# Shaping a minibinder for RlpA

Target, the endolytic peptidoglycan transglycosylase RlpA of Halopseudomonas xinjiangensis: MALVAACSNEASSNSEPEVRNEEGKASFYSSRLHGRQTASGQKYDQTALTAAHPDLPFGTLVCVTNMRNQRSVMVEINDRGPFTGGRIIDLSRRAAQEIGMINSGSVRVRVRACEEDS

Starting binder, 91 residues: MKKLKEKLGLITEEEIEELMQIMLRYVEKKKAELKEKNGNGELTAEEEAEINELEKVNNTYYGQFKEKLKEGYIPKEDLKEFLEAYKAVEQ

The target site combines hydrophobic side chains (F28, Y29, L33, F58, F83) with arginines (R32, R36, R80, R87) and aspartates (D79, D90). The binder meets it mainly through helix 3. Below, target residues are labelled as such, and all others are the binder's.

All structures and outcomes here are computed, not measured. Each candidate is made from the template, the best design so far, and its replacements carry forward only if it becomes the new template.

## 1. E67Y

E67, in helix 3, rests against target F58 and forms a salt bridge with target R80. Is E67Y harmful or helpful?

Prediction: Harmful, apparently. No reliable pose emerges, but tyrosine cannot supply the negative charge, a plausible reason for the loss.

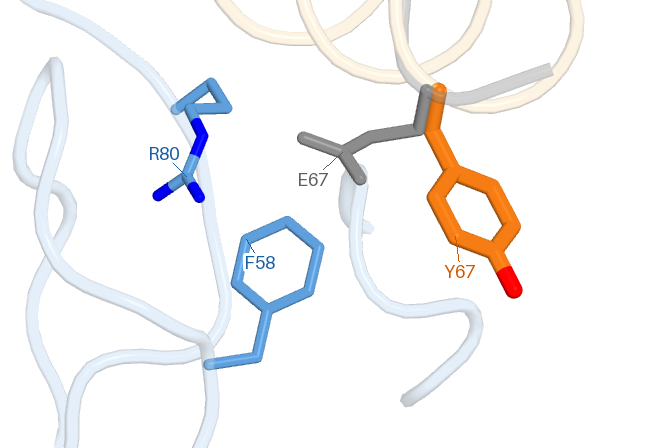
E67Y laid onto the template's pose near target F58 and R80, with the old side chain gray, the new one orange and target residues blue. Dashes in these pictures mark polar contacts in a single prediction; only those that persist from model to model count as bonds in the text.

## 2. Q64K, E67F

Q64, a turn before E67, hydrogen-bonds to the backbone of target T38 and touches target A39. Is the Q64K, E67F candidate better, worse or tied?

Prediction: Worse. Its placement is uncertain. Removing the salt bridge to target R80 may again matter, though the two effects cannot be separated.

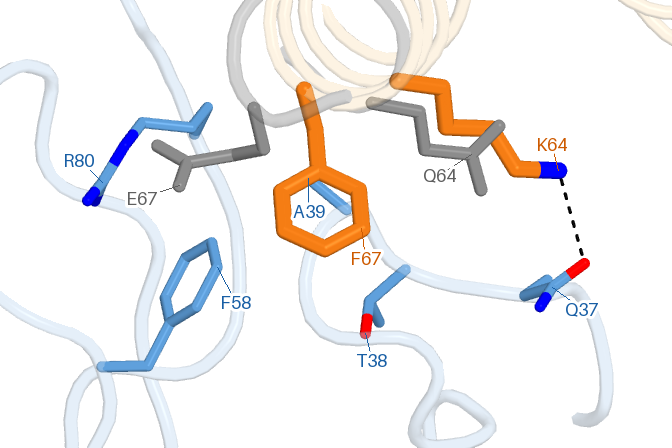
Q64K and E67F with target Q37, T38, A39, F58 and R80.

## 3. T60S

T60, midway along helix 3, touches target T38 and hydrogen-bonds to target D79. Is complex formation favoured or disfavoured by T60S?

Prediction: Favoured, and this becomes the template. Serine keeps the bond to target D79 and adds one to the backbone of target Q37. Y61 gains a hydrogen bond to target R36, while Q64 loses its bond to target T38. Shedding a methyl group may let the helix settle more comfortably.

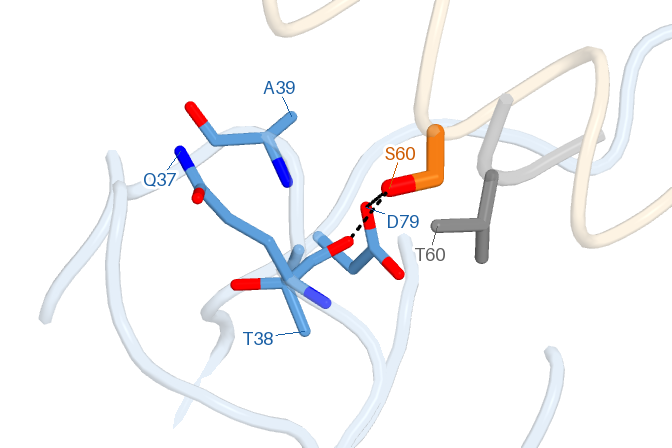
T60S with target Q37, T38, A39 and D79.

## 4. L24F, E55D, K56E, Y61L

L24, in helix 2, grazes target T84. E55 pairs with target R87, K56 contacts target S27, Y29, L33 and D90, and Y61 bonds to target R36. Would L24F, E55D, K56E and Y61L hurt the binder's grip?

Prediction: Yes, binding should weaken greatly. No dependable pose results. Putting a negative charge beside target D90 is one suspect among the four changes.

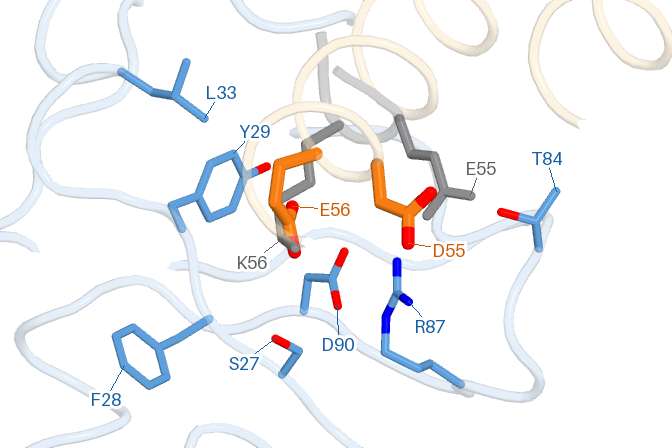
K56E and E55D with target S27, Y29, L33, R87 and D90.

## 5. Q64K

Q64 now lies against target Q37, T38 and A39, bonding to the backbone of the first. Is Q64K alone harmful or helpful?

Prediction: Harmful, apparently. Lysine still contacts target Q37 and A39, and target R32 gains contacts, but M20 leaves target F83 and Y61 releases target R36. The binder may shift unfavourably.

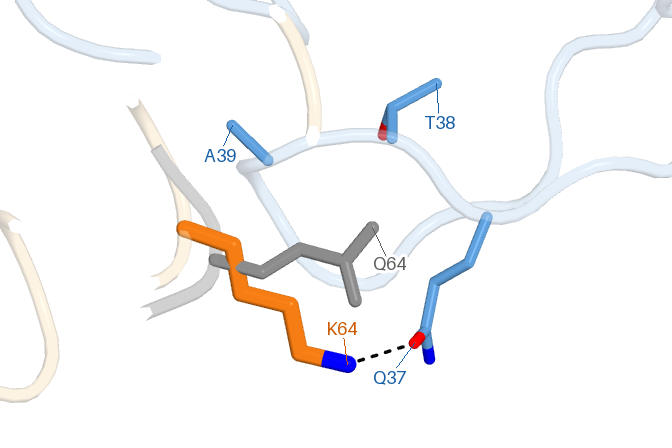
Q64K with target Q37, T38 and A39.

## 6. Q21L, E53L, N59D, G63I

Q21 has no lasting contact, E53 engages target S30 and R32, N59 rests on target G81 and F83, and G63 skims target A39 and R80. With Q21L, E53L, N59D and G63I, is the candidate better, worse or tied?

Prediction: Far worse. The binder cannot be placed reliably. The salt bridge from E53 is necessarily lost, and isoleucine may crowd a space that glycine fits.

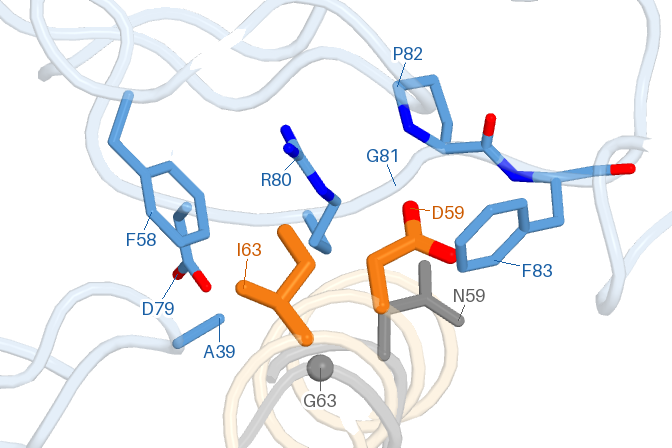
N59D and G63I laid onto the template's pose near target A39, R80, G81 and F83.

## 7. M20F, A49E, V57I, V89A

M20, in helix 2, touches target F83, and V57 touches target R36. A49 and V89 have no regular partner. Do M20F, A49E, V57I and V89A favour or disfavour the complex?

Prediction: They favour it, and all four enter the template. F20 keeps the contact with target F83, I57 reaches target L33 as well as R36, and E49 brushes target S30. Fuller hydrophobic packing could explain the gain, though no replacement is tested alone.

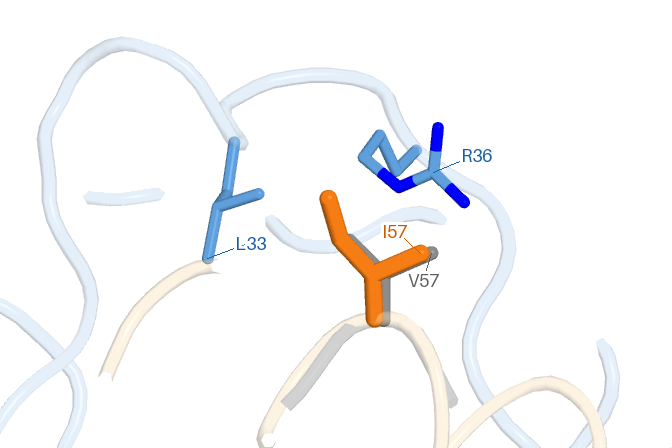
V57I with target L33 and R36.

## 8. E53M, E55S, Y61M, E67V

E53 and E55 form salt bridges with target R32 and R87 respectively, Y61 bonds to target R36, and E67 touches target F58. Would E53M, E55S, Y61M and E67V loosen the binder's hold?

Prediction: Yes, weaker binding is expected. M53 retains packing without the salt bridge, S55 and M61 disengage, and V67 makes only faint contact. Losing polar partners for several arginines probably outweighs a new bond from E49 to target S30.

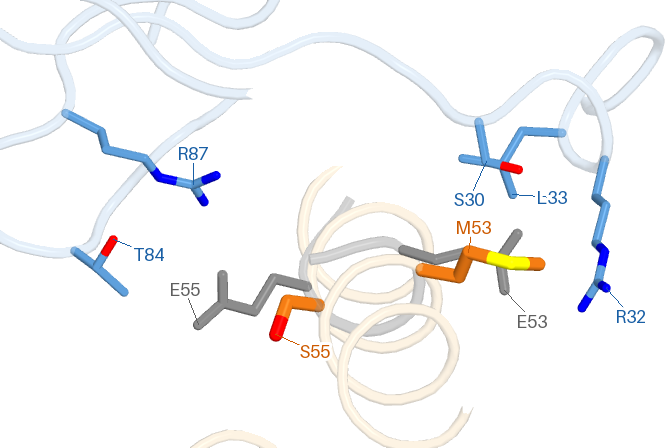
E53M and E55S with target S30, R32, L33 and R87.

## 9. E50M

E50, early in helix 3, makes no persistent target contact. Is E50M harmful or helpful?

Prediction: Neither, apparently, so the template stands. Methionine finds no partner either, which likely explains the tie.

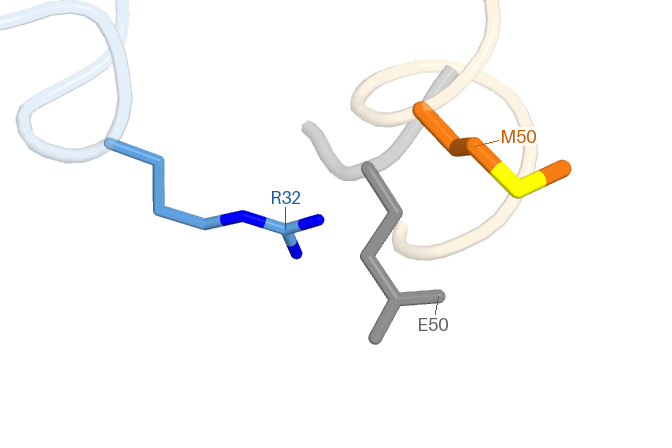
E50M with target R32.

## 10. N52D, E53F, K56A, N59W

N52 grazes target R87, while E53, K56 and N59 sit against target R32, Y29 and F83 respectively, among other neighbours. Is the N52D, E53F, K56A, N59W candidate better, worse or tied?

Prediction: Far worse. There is no trustworthy pose to inspect. Trimming K56 while forcing large rings into two contact positions may spoil the fit.

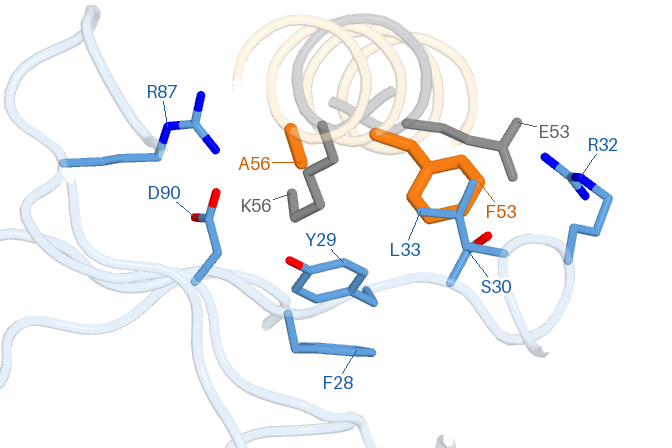
E53F and K56A laid onto the template's pose near target Y29, S30, R32, L33 and D90.

## 11. E49H, E55K, N59I, G63K

E49 lightly touches target S30, as G63 does target A39 and R80. E55 pairs with target R87, and N59 meets target G81 and F83. Is association favoured or disfavoured by E49H, E55K, N59I and G63K?

Prediction: Strongly disfavoured. The pose is unresolved, but the new lysines could be repelled by target R80 and R87.

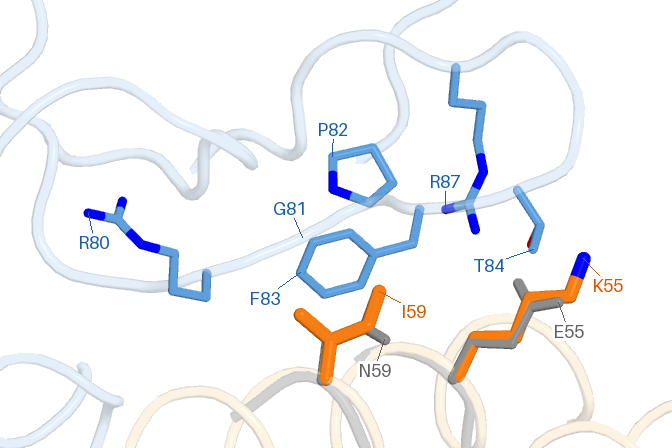
N59I and E55K laid onto the template's pose near target R80, G81, F83 and R87.

## 12. N52D, Q64F

N52 just reaches target R87. Q64 hydrogen-bonds to target Q37 and lies against target T38 and A39 too. Would N52D and Q64F hurt the grip?

Prediction: No, modelled binding improves, and both join the template. D52 forms a salt bridge with target R87, while F64 rests on target A39 without the old hydrogen bonds. S60 trades backbone bonds for packing against target T38, and E49 bonds to target S30. Either replacement could be responsible.

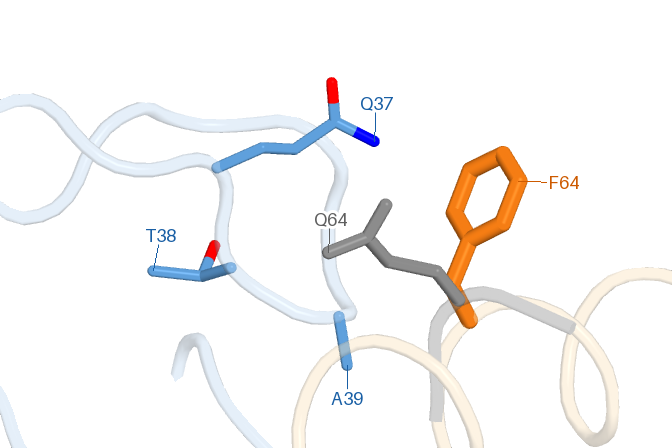
Q64F with target Q37, T38 and A39.

## 13. K37E

The binder's K37, in helix 2, sits away from the interface. Is K37E harmful or helpful?

Prediction: Neither, apparently, and lysine stays. Glutamate also makes no stable contact, so the charge reversal is probably too remote to matter.

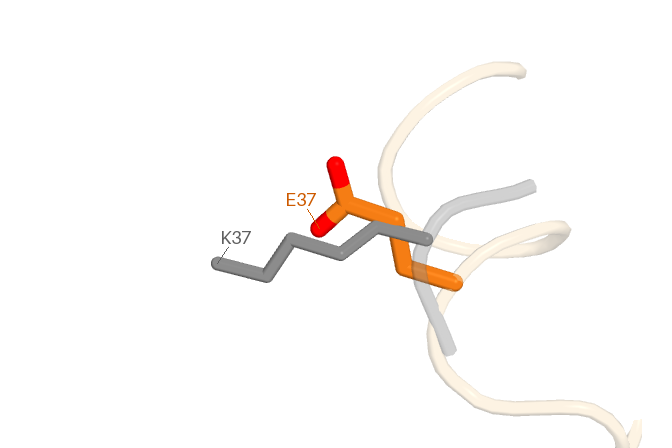
K37E, with no target residue close enough to draw.

## 14. I11A, E47Q, E71K, K87E

I11 lies in a loop, E47 and E71 in helix 3, and K87 in helix 4, none steadily touching the target. Do I11A, E47Q, E71K and K87E leave the candidate better, worse or tied?

Prediction: Better, making this the template. The new residues remain out of contact. Y61 regains its bond to target R36, but the contacts do not show how the replacements help.

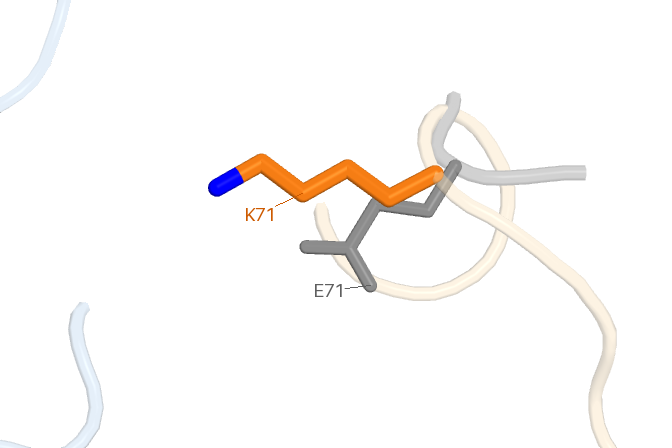
E71K, with no target residue close enough to draw.

## 15. D52S

D52 forms a salt bridge with target R87. Is complex formation favoured or disfavoured by D52S?

Prediction: Neither; it is about unchanged, and D52 stays. Serine loses the bridge, while E49 gains packing against target S30. The bridge seems dispensable, hinting that Q64F contributes more to candidate 12.

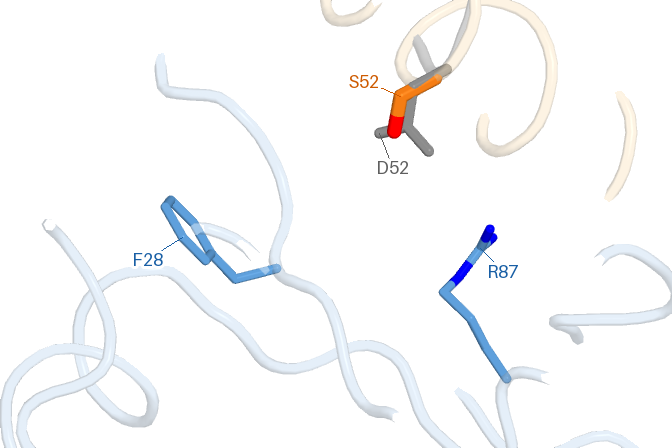
D52S with target F28 and R87.

## 16. K56V

K56 hydrogen-bonds to target S27 and lies along target Y29, L33 and D90, close to the like charge of target R87. Would K56V hurt the binder's hold?

Prediction: Yes, binding should weaken. Valine keeps only target Y29 and L33. Lysine's reach and polar tip seem worth more than relief from the nearby positive charge.

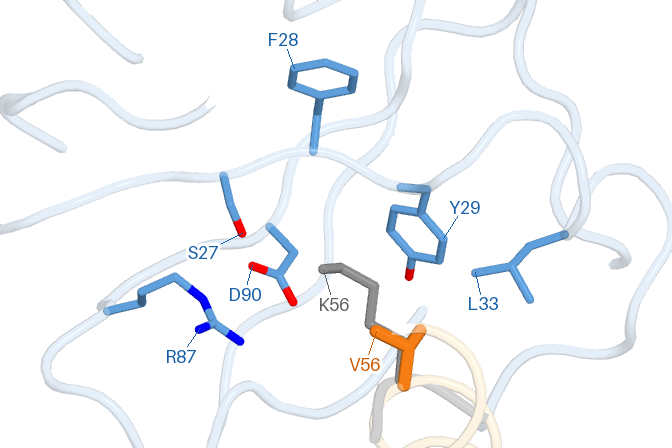
K56V with target S27, Y29, L33, R87 and D90.

## 17. Y61I, E67Q

Y61 bonds to target R36, and E67 contacts target F58 and R80. Are Y61I and E67Q together harmful or helpful?

Prediction: Harmful, apparently. I61 loses contact, and Q67 stays against target F58 without the salt bridge. Either lost link to an arginine could account for the decline.

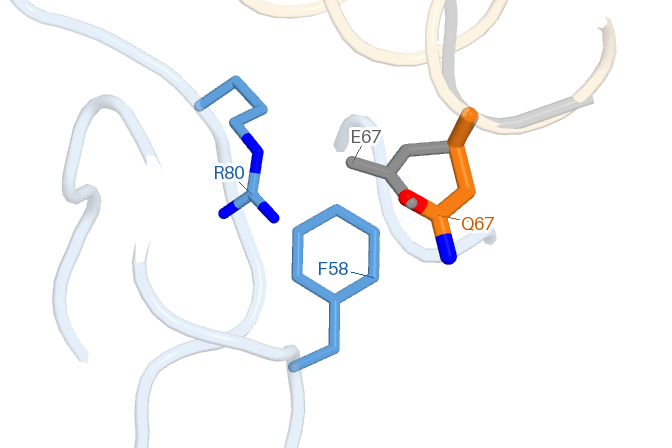
E67Q with target F58 and R80.

## 18. Y62L

Y62, in helix 3, leans on target F83. Is the Y62L candidate better, worse or tied?

Prediction: Worse. Leucine still touches target F83, while E49 loses its bond to target S30. An aromatic ring probably matches that phenylalanine better than a branched chain does.

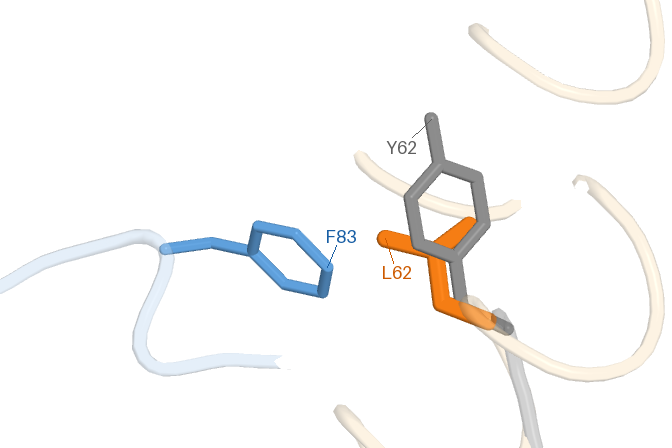
Y62L with target F83.

## 19. E53I, K56W

E53 bonds to target S30 and pairs with target R32, while K56 bonds to target S27. Do E53I and K56W favour or disfavour the complex?

Prediction: They strongly disfavour it. Both new residues pack against the target, and W56 hydrogen-bonds to target D90. However, the original polar links vanish, as does the bond from Y61 to target R36. Hydrophobic bulk appears a poor substitute for them.

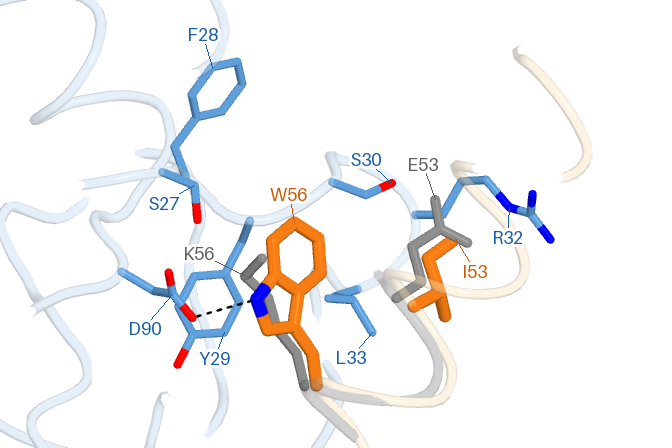
K56W and E53I with target S27, F28, Y29, S30, R32, L33 and D90.

## What the predictions favour

Candidate 14 is the overall best, predicted to be far better than the start and to have a confidently modelled interface. It carries I11A, M20F, E47Q, A49E, N52D, V57I, T60S, Q64F, E71K, K87E and V89A.

Final binder: MKKLKEKLGLATEEEIEELFQIMLRYVEKKKAELKEKNGNGELTAEQEEEIDELEKINNSYYGFFKEKLKKGYIPKEDLKEFLEAYEAAEQ

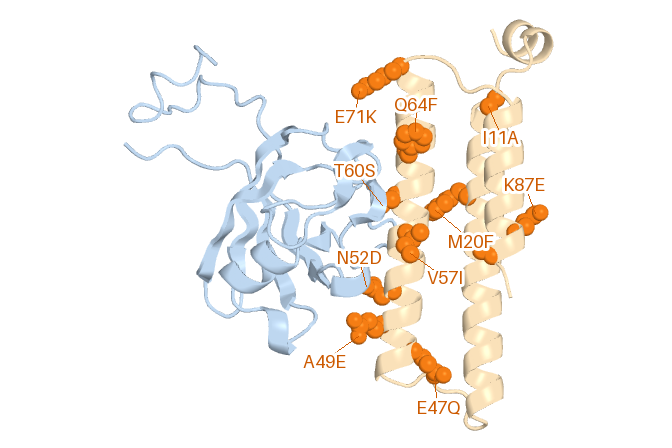
The final complex, with the target pale blue, the binder pale orange and side chains that differ from the start as orange spheres.

The predictions favour a helix 3 that offers polar partners to the target's arginines: E53 for target R32, Y61 for target R36 and E67 for target R80. Of these, only position 67 is tested alone. The acid at 52 appears optional. Near the centre, they prefer a long lysine at 56, reaching target S27 and D90, and a small serine at 60, bonding to target D79.

For packing, they favour an aromatic ring at 62, which joins F20 and N59 around target F83. I57 covers target L33 and R36. Support for F20, I57 and F64 comes from combined replacements, and F64 is not among the final model's firm contacts.

They argue against lysine at 64, tyrosine at 67, valine at 56 and leucine at 62. Every candidate that makes position 53 hydrophobic, replaces N59 or enlarges G63 also fares worse, although always alongside other changes.